# A nanobody against a bacterial helix-turn-helix protein

The target is a bacterial helix-turn-helix protein, possibly a single domain of it: MADRSPSARTPPAKPARRAPNNVQRLREEQLLTKAELARKAGVSPLTVTRIEHGLECRVDTKRKIILALGLTPSDRRKVFGPSPGGRLS

The starting nanobody, numbered sequentially along its chain: QVQLVESGGALVQPGGSLRLSCAASGFLSRFKIARWYRQAPGKEREWVAGMRVSDGLISYEDSVKGRFTISRDDARNTVYLQMNSLKPEDTAVYYCNVKTEGDYWGQGTQVTVSS

Predicted structure:
């Protein structure tokens, strides 16, 4: 999927296997581009895109993203858990 | 010491517009990042919009995109939030956050959208 450009990535908004997370929101709140987050995490920009769309990734990759956002592994639920009803303070 | 001061909050009807301002009360070095947050009664504070001054990168929370515009007056070192098409759910205290070498917050300005 990452290498394919299936124009099949047409408004690819609704894959059945996606799990919502907060990576995009947290990245944008920190004013980072996908490329900048990818570089900090040591992953490809495409990997960041896949994660933001909720596709599965390895536990090690989740840890890299958490750390790149300036958080700690104990914050995993803030990053990969459901969005809280209110915003964090 | 140095404080950020938000202004422009008011009571408006649904569909109305407001412009919020955020300025330092004293010297503050050039902003690197500016953000707006809001907190509705009984809820946690949430991020609304942000900008990175170095390259003009701007991001918005989904529910305000297309209605709110963050901007900056370089000469006055002032940040604005233009809010259009206001809805009751936009009712909140709006806070400015500015990052320089330090991280600064204002006290907030109340926006109430009610018919």
């Amino acid at each position: 999927m990452a290498d394919r450009s299936p124009s099949a990535r047409t408004p690819p908004a609704k894959p059945a296997r996606r799990a919502p997370n907060n990576v995009q929101r947290l990245r944008e709140e920190q004013l980072l581009t996908k490329a900048e987050l990818a570089r900090k995490a040591g992953v490809s920009p495409l990997t960041v895109t896949r994660i933001e769309h909720g596709l599965e990734c390895r536990v090690d990759t989740k840890r890299k993203i958490i750390l790149a956002l300036g958080l700690t592994p104990s914050d995993r639920r803030k990053v990969f858990g459901p969005s809280p009803g209110g915003r964090l303070s | 010491q140095v404080q950020l001061v938000e202004s422009g909050g008011a009571l408006v009807q649904p569909g109305g517009s407001l412009r919020l301002s955020c300025a330092a009360s004293g010297f503050l070095s050039r902003f690197k990042i500016a953000r707006w947050y809001r907190q509705a009664p009984g809820k946690e504070r949430e991020w609304v919009a942000g900008m990175r001054v170095s390259d003009g990168l701007i991001s918005y929370e989904d529910s305000v995109k297309g209605r709110f515009t963050i901007s900056r007056d370089d000469a006055r070192n002032t940040v604005y939030l233009q809010m259009n098409s206001l809805k009751p759910e936009d009712t909140a205290v709006y806070y400015c956050n500015v990052k320089t070498e330090g991280d600064y917050w204002g006290q907030g300005t109340q926006v109430t959208v009610s018919s």

All structures and binding effects described here are computed, and none has been measured.

## The CDRs around target Leu31

The first variant is Ile33Leu + Asp103Asn. Binder Ile33, in CDR1, rests against target Leu31, while Asp103, in CDR3, has no lasting contact. Predicted affinity is much higher, and this variant becomes the incumbent, the best design so far. Leu33 reaches target Gln30 as well as Leu31, and binder Arg35 now also lies against Leu31. Asn103 stays out of contact. A better nonpolar fit is plausible, but neither mutation is tested alone.

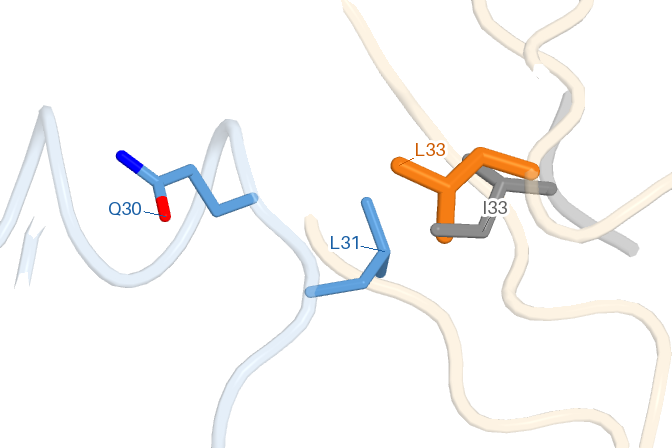
Ile33Leu beside target Gln30 and Leu31, with the old side chain gray, the new one orange and target residues blue. Each close-up shows one of several predicted models, with close polar atoms joined by dashes; the description keeps to bonds found in a majority of the models.

Gly50Trp + Ser59Arg alters CDR2, where Gly50 grazes target Leu31 and Ser59 sits against target Glu28. The variant scores far below the incumbent. No reliable bound arrangement emerges; either enlarged side chain could crowd the interface.

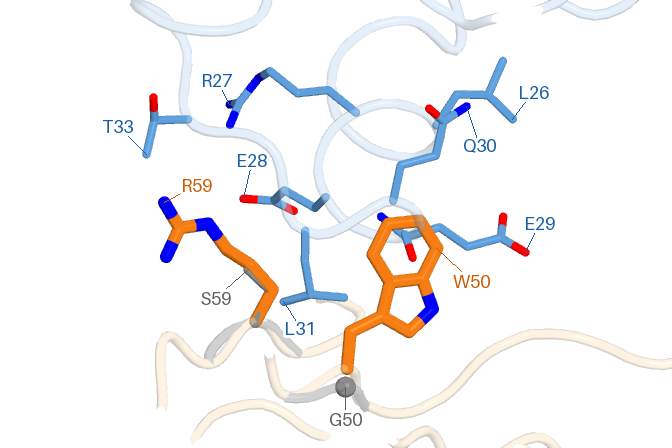
Gly50Trp + Ser59Arg laid onto the incumbent's pose, near target Leu26 through Leu31 and Thr33.

Leu33Arg + Met51Ile replaces the leucine touching target Gln30 and Leu31, and a CDR2 methionine that only brushes Leu31. Predicted binding is weaker. Arg33 keeps Leu31 but loses Gln30, and Ile51 remains marginal. Binder Arg35 leaves Leu31, while binder Leu57 gains target Thr33. A second positive charge near Arg35 may be unwelcome, though Ile51 could also contribute.

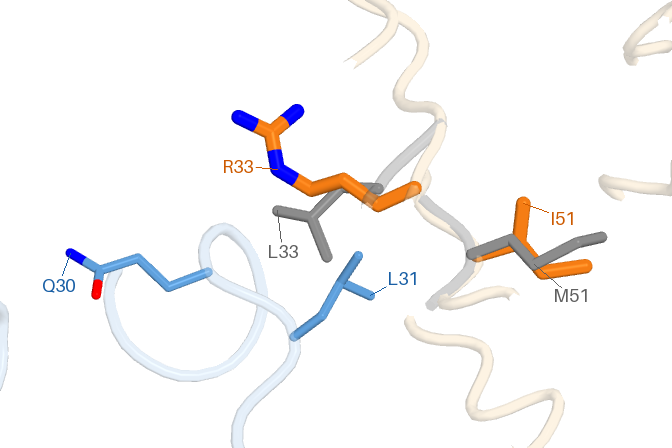
Leu33Arg + Met51Ile with target Gln30 and Leu31.

## Position 59 and the end of the target helix

Ser59Tyr puts an aromatic ring in place of the small binder residue touching target Glu28. The variant is predicted to bind more tightly and becomes the incumbent, retaining Leu33 and Asn103. Tyr59 lies against target Glu28, Leu31 and Leu32, and hydrogen-bonds to Arg27 and the Leu32 backbone. The pose shifts, and binder Leu57 meets target Thr33. Tyrosine probably suits this junction of helix and loop because it combines a broad packing surface with a polar tip.

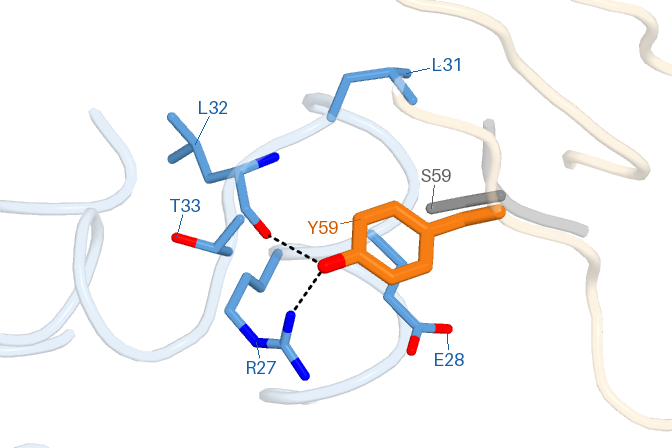
Ser59Tyr with target Arg27, Glu28, Leu31, Leu32 and Thr33.

Gly50Gln + Tyr59Ile exchanges that tyrosine, along with the glycine skimming target Leu31. The pair is computed to be strongly unfavorable, and the complex has no dependable pose. Isoleucine lacks a hydrogen-bonding side chain and glutamine may need more room than position 50 offers, but their effects cannot be separated.

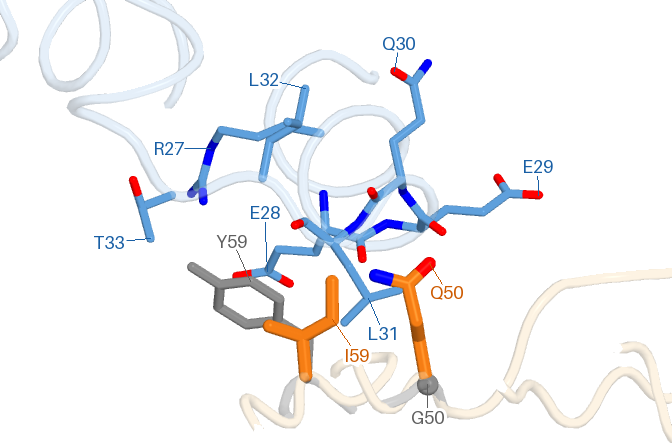
Gly50Gln + Tyr59Ile laid onto the incumbent's pose, near target Arg27 through Thr33.

Tyr59Gly removes the side chain that spans target Arg27, Glu28, Leu31 and Leu32. Predicted affinity is lower. Gly59 makes only glancing contact with Leu31, the pose moves, and binder Leu57 loses target Thr33. The tyrosine thus appears to help seat its neighbor as well.

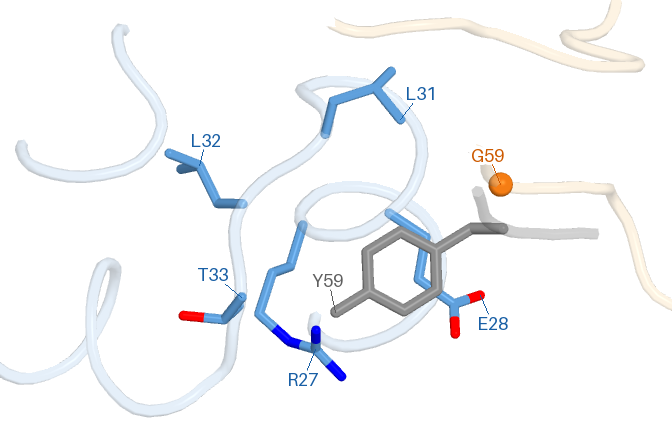
Tyr59Gly with target Arg27, Glu28, Leu31, Leu32 and Thr33.

Tyr59Arg offers a long, charged side chain in place of the ring lying on target Glu28. This variant is predicted to bind much more weakly, with no trustworthy placement on the target. Although arginine could in principle pair with Glu28, it may be repelled by target Arg27 and cover the leucines poorly.

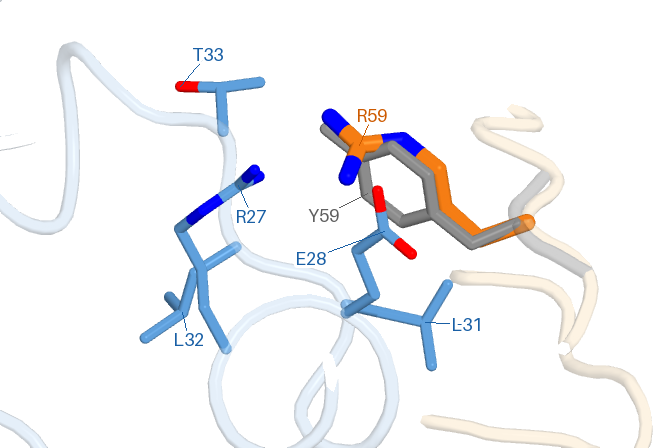
Tyr59Arg laid onto the incumbent's pose, near target Arg27, Glu28, Leu31, Leu32 and Thr33.

## CDR2 and target Glu36

Arg52Pro changes a binder residue that forms a salt bridge with target Glu36, lies along Leu31 and hydrogen-bonds to the Leu31 backbone. Predicted binding is far weaker, and the pose becomes uncertain. Proline has neither charge nor a hydrogen-bond donor, and it may also distort CDR2.

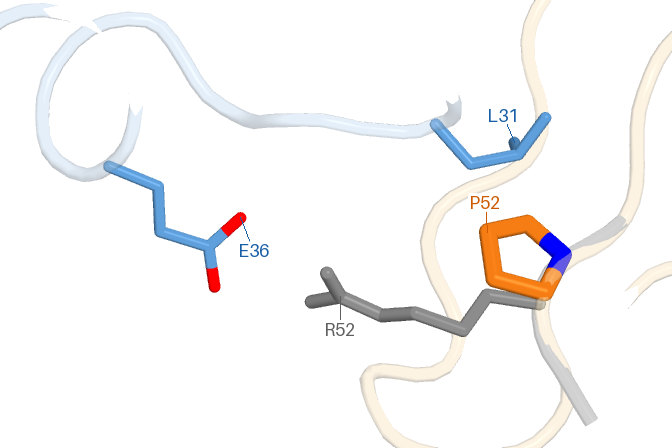
Arg52Pro laid onto the incumbent's pose, near target Leu31 and Glu36.

Arg52Ser + Ile58Pro replaces the same arginine and an isoleucine at the fringe of target Leu31. The variant scores well below the incumbent, without a convincing complex. Serine cannot supply the salt bridge, but proline could independently disturb the backbone beside binder Tyr59.

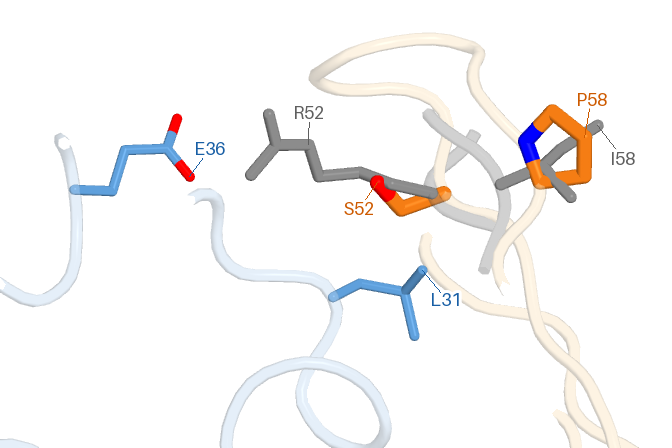
Arg52Ser + Ile58Pro laid onto the incumbent's pose, near target Leu31 and Glu36.

## CDR1 and target Glu29

Binder Arg35 hydrogen-bonds to the backbone of target Glu29 and leans on Leu31. Arg35Tyr is computed to be unfavorable. Tyrosine preserves both interactions, yet the pose shifts: framework Tyr37 loses its hydrogen bond and packing with Glu29, and binder Arg52 no longer lies along Leu31. A mutation can evidently keep its own contacts while costing its neighbors theirs.

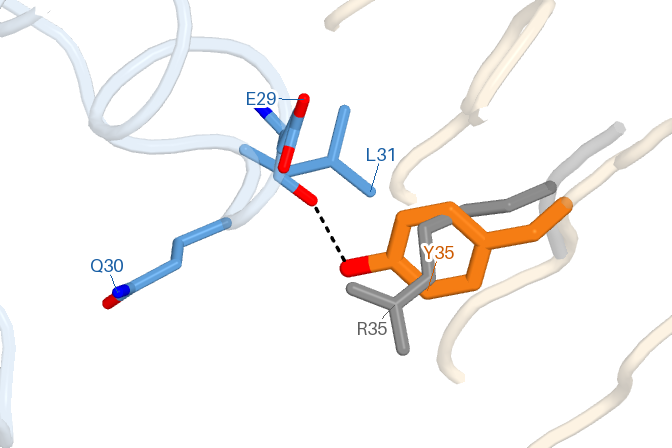
Arg35Tyr with target Glu29, Gln30 and Leu31.

Arg35Asn tries a short amide at the same link to target Glu29 and Leu31. Predicted affinity is lower than the incumbent's. Asn35 loses the backbone hydrogen bond and scarcely reaches Leu31, and another pose shift again separates binder Tyr37 from Glu29. Arginine's reach and flexibility, perhaps with its charge, seem to hold the arrangement that Tyr37 needs.

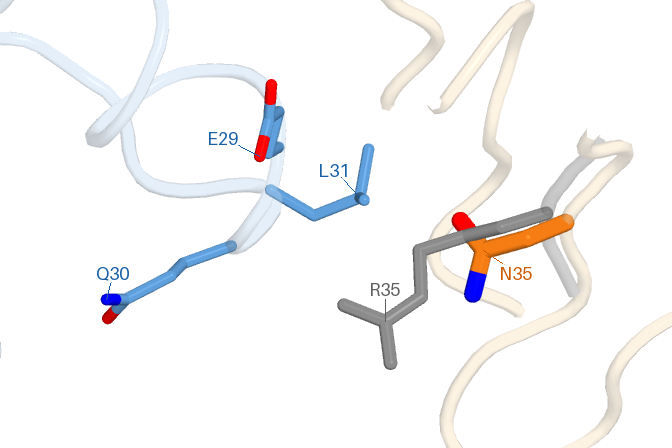
Arg35Asn with target Glu29, Gln30 and Leu31.

## Binder positions 57 to 59

Tyr59Val substitutes a compact nonpolar group for the ring that bonds to target Arg27 and Leu32. Predicted binding is weaker. Valine still touches target Glu28 and Leu31 but makes neither hydrogen bond, and in the altered pose binder Leu57 loses Leu31 and Thr33. A small nonpolar contact apparently cannot replace tyrosine's reach.

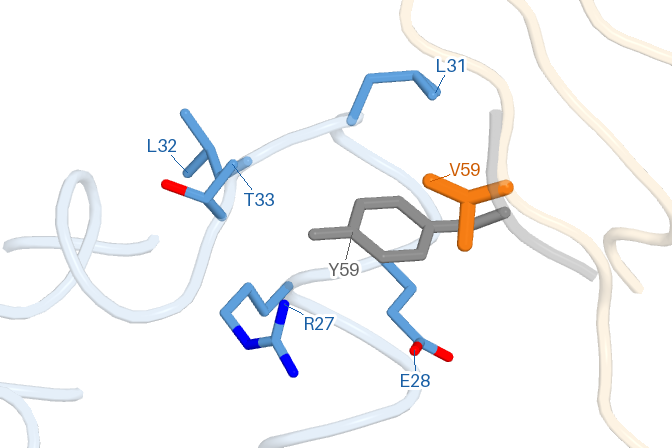
Tyr59Val with target Arg27, Glu28, Leu31, Leu32 and Thr33.

Tyr59Trp places a larger aromatic group where tyrosine meets target Arg27, Glu28, Leu31 and Leu32. The result is computed to be highly unfavorable, and no pose can be assigned with confidence. Tryptophan is wider and lacks the hydroxyl, suggesting that shape and polar-group placement matter more than aromatic character alone.

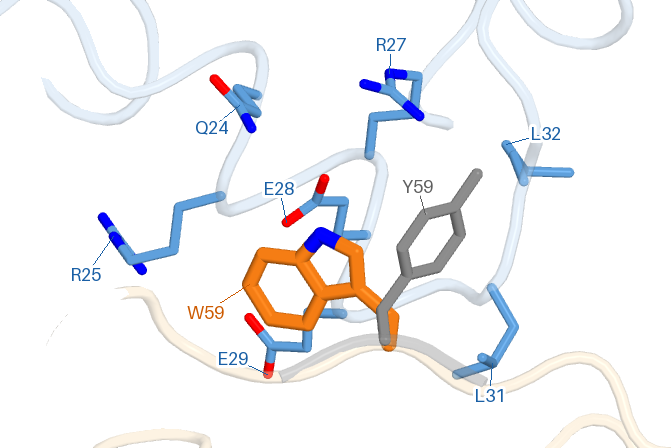
Tyr59Trp laid onto the incumbent's pose, near target residues including Arg27, Glu28, Leu31 and Leu32.

Ile58Val shortens a binder residue in only faint contact with target Leu31. Predicted affinity is essentially unchanged, and the incumbent keeps Ile58. Valine is just as peripheral, so the missing methyl group probably contributes little.

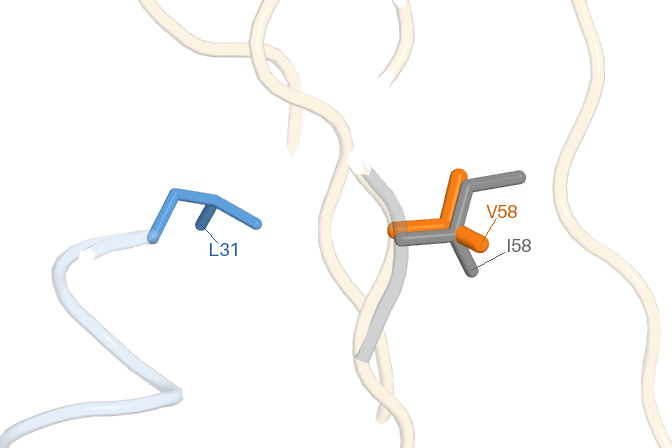
Ile58Val with target Leu31.

Leu57Tyr enlarges the CDR2 side chain resting on target Leu31 and Thr33. The variant is predicted to bind far more weakly. Tyr57 retains Thr33 but loses Leu31. A flat ring may fit Leu31 less well than a branched chain, though that lost contact hardly explains so large an effect.

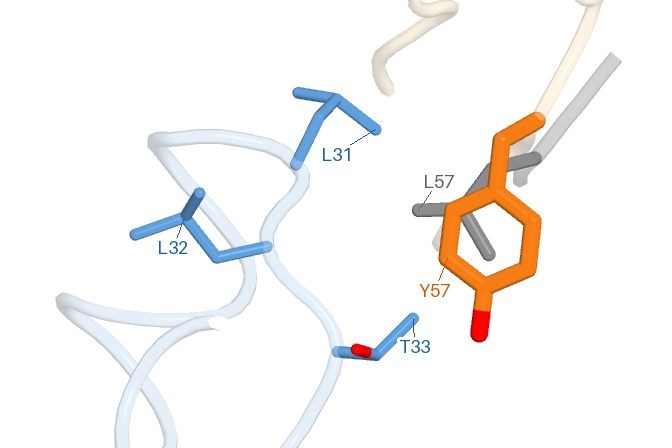
Leu57Tyr with target Leu31, Leu32 and Thr33.

## The binder arginines flanking target Leu31

Arg35Gln + Leu57Gly changes the arginine bonded to the target Glu29 backbone and the leucine touching target Thr33; both also contact Leu31. The combination scores far below the incumbent and yields no credible pose. Shortening both probably uncovers Leu31, but each mutation's share is unknown.

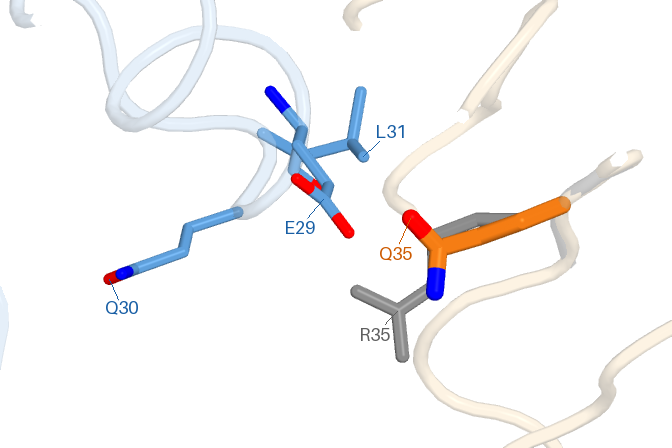
Arg35Gln laid onto the incumbent's pose, near target Glu29, Gln30 and Leu31.

Arg52Lys keeps a positive charge on the residue linking target Glu36 to the Leu31 backbone. Predicted affinity is much lower, and the binding geometry is unresolved. Charge alone seems insufficient: arginine's longer side chain and broad guanidinium group can engage separate partners in a way lysine may not.

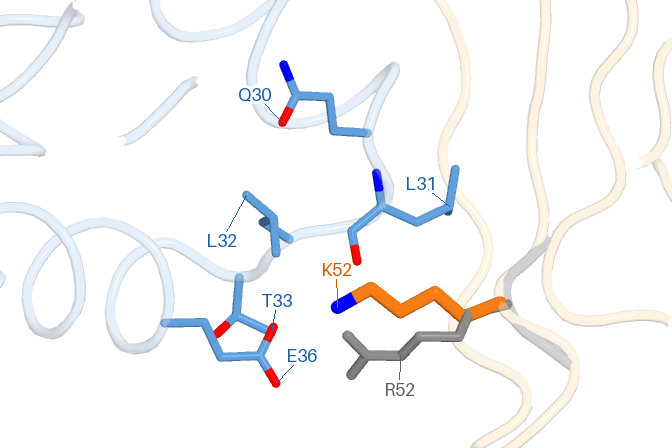
Arg52Lys laid onto the incumbent's pose, near target Gln30 through Thr33 and Glu36.

## The whole interface

The best design overall is Ile33Leu + Ser59Tyr + Asp103Asn, which has a confidently modelled interface and is predicted to bind far more tightly than the starting nanobody.

Its sequence is: QVQLVESGGALVQPGGSLRLSCAASGFLSRFKLARWYRQAPGKEREWVAGMRVSDGLIYYEDSVKGRFTISRDDARNTVYLQMNSLKPEDTAVYYCNVKTEGNYWGQGTQVTVSS

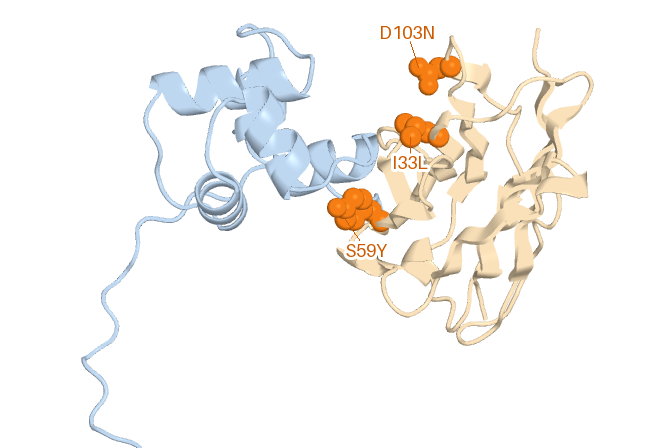
The final complex, with the target pale blue, the binder pale orange and side chains that differ from the start as orange spheres.

The predictions favor a binder that surrounds target Leu31 and satisfies the polar groups nearby. Binder Leu33 and Leu57 supply branched nonpolar surfaces, although Leu33's benefit is seen only together with Asn103. Position 59 favors tyrosine, which packs across the end of the helix and bonds to target Arg27 and the Leu32 backbone. Positions 35 and 52 favor arginine, the former for the target Glu29 backbone and the latter for Glu36 and the Leu31 backbone.

The framework contributes too, though these positions are untested. Binder Tyr37 bonds to target Glu29, and Trp47 covers Glu28 and Glu29. In the final model, binder Lys43 also bonds to the target Gly86 backbone, and binder Glu46 pairs with target Arg87.

Position 58 tolerates valine. The predictions argue against smaller, positively charged or bulkier replacements for Tyr59, against tyrosine at 57, and against giving up either arginine, even for lysine at 52. Enlarging Gly50, placing arginine at 33 and placing proline at 58 are also suspect, but only on the evidence of paired mutations.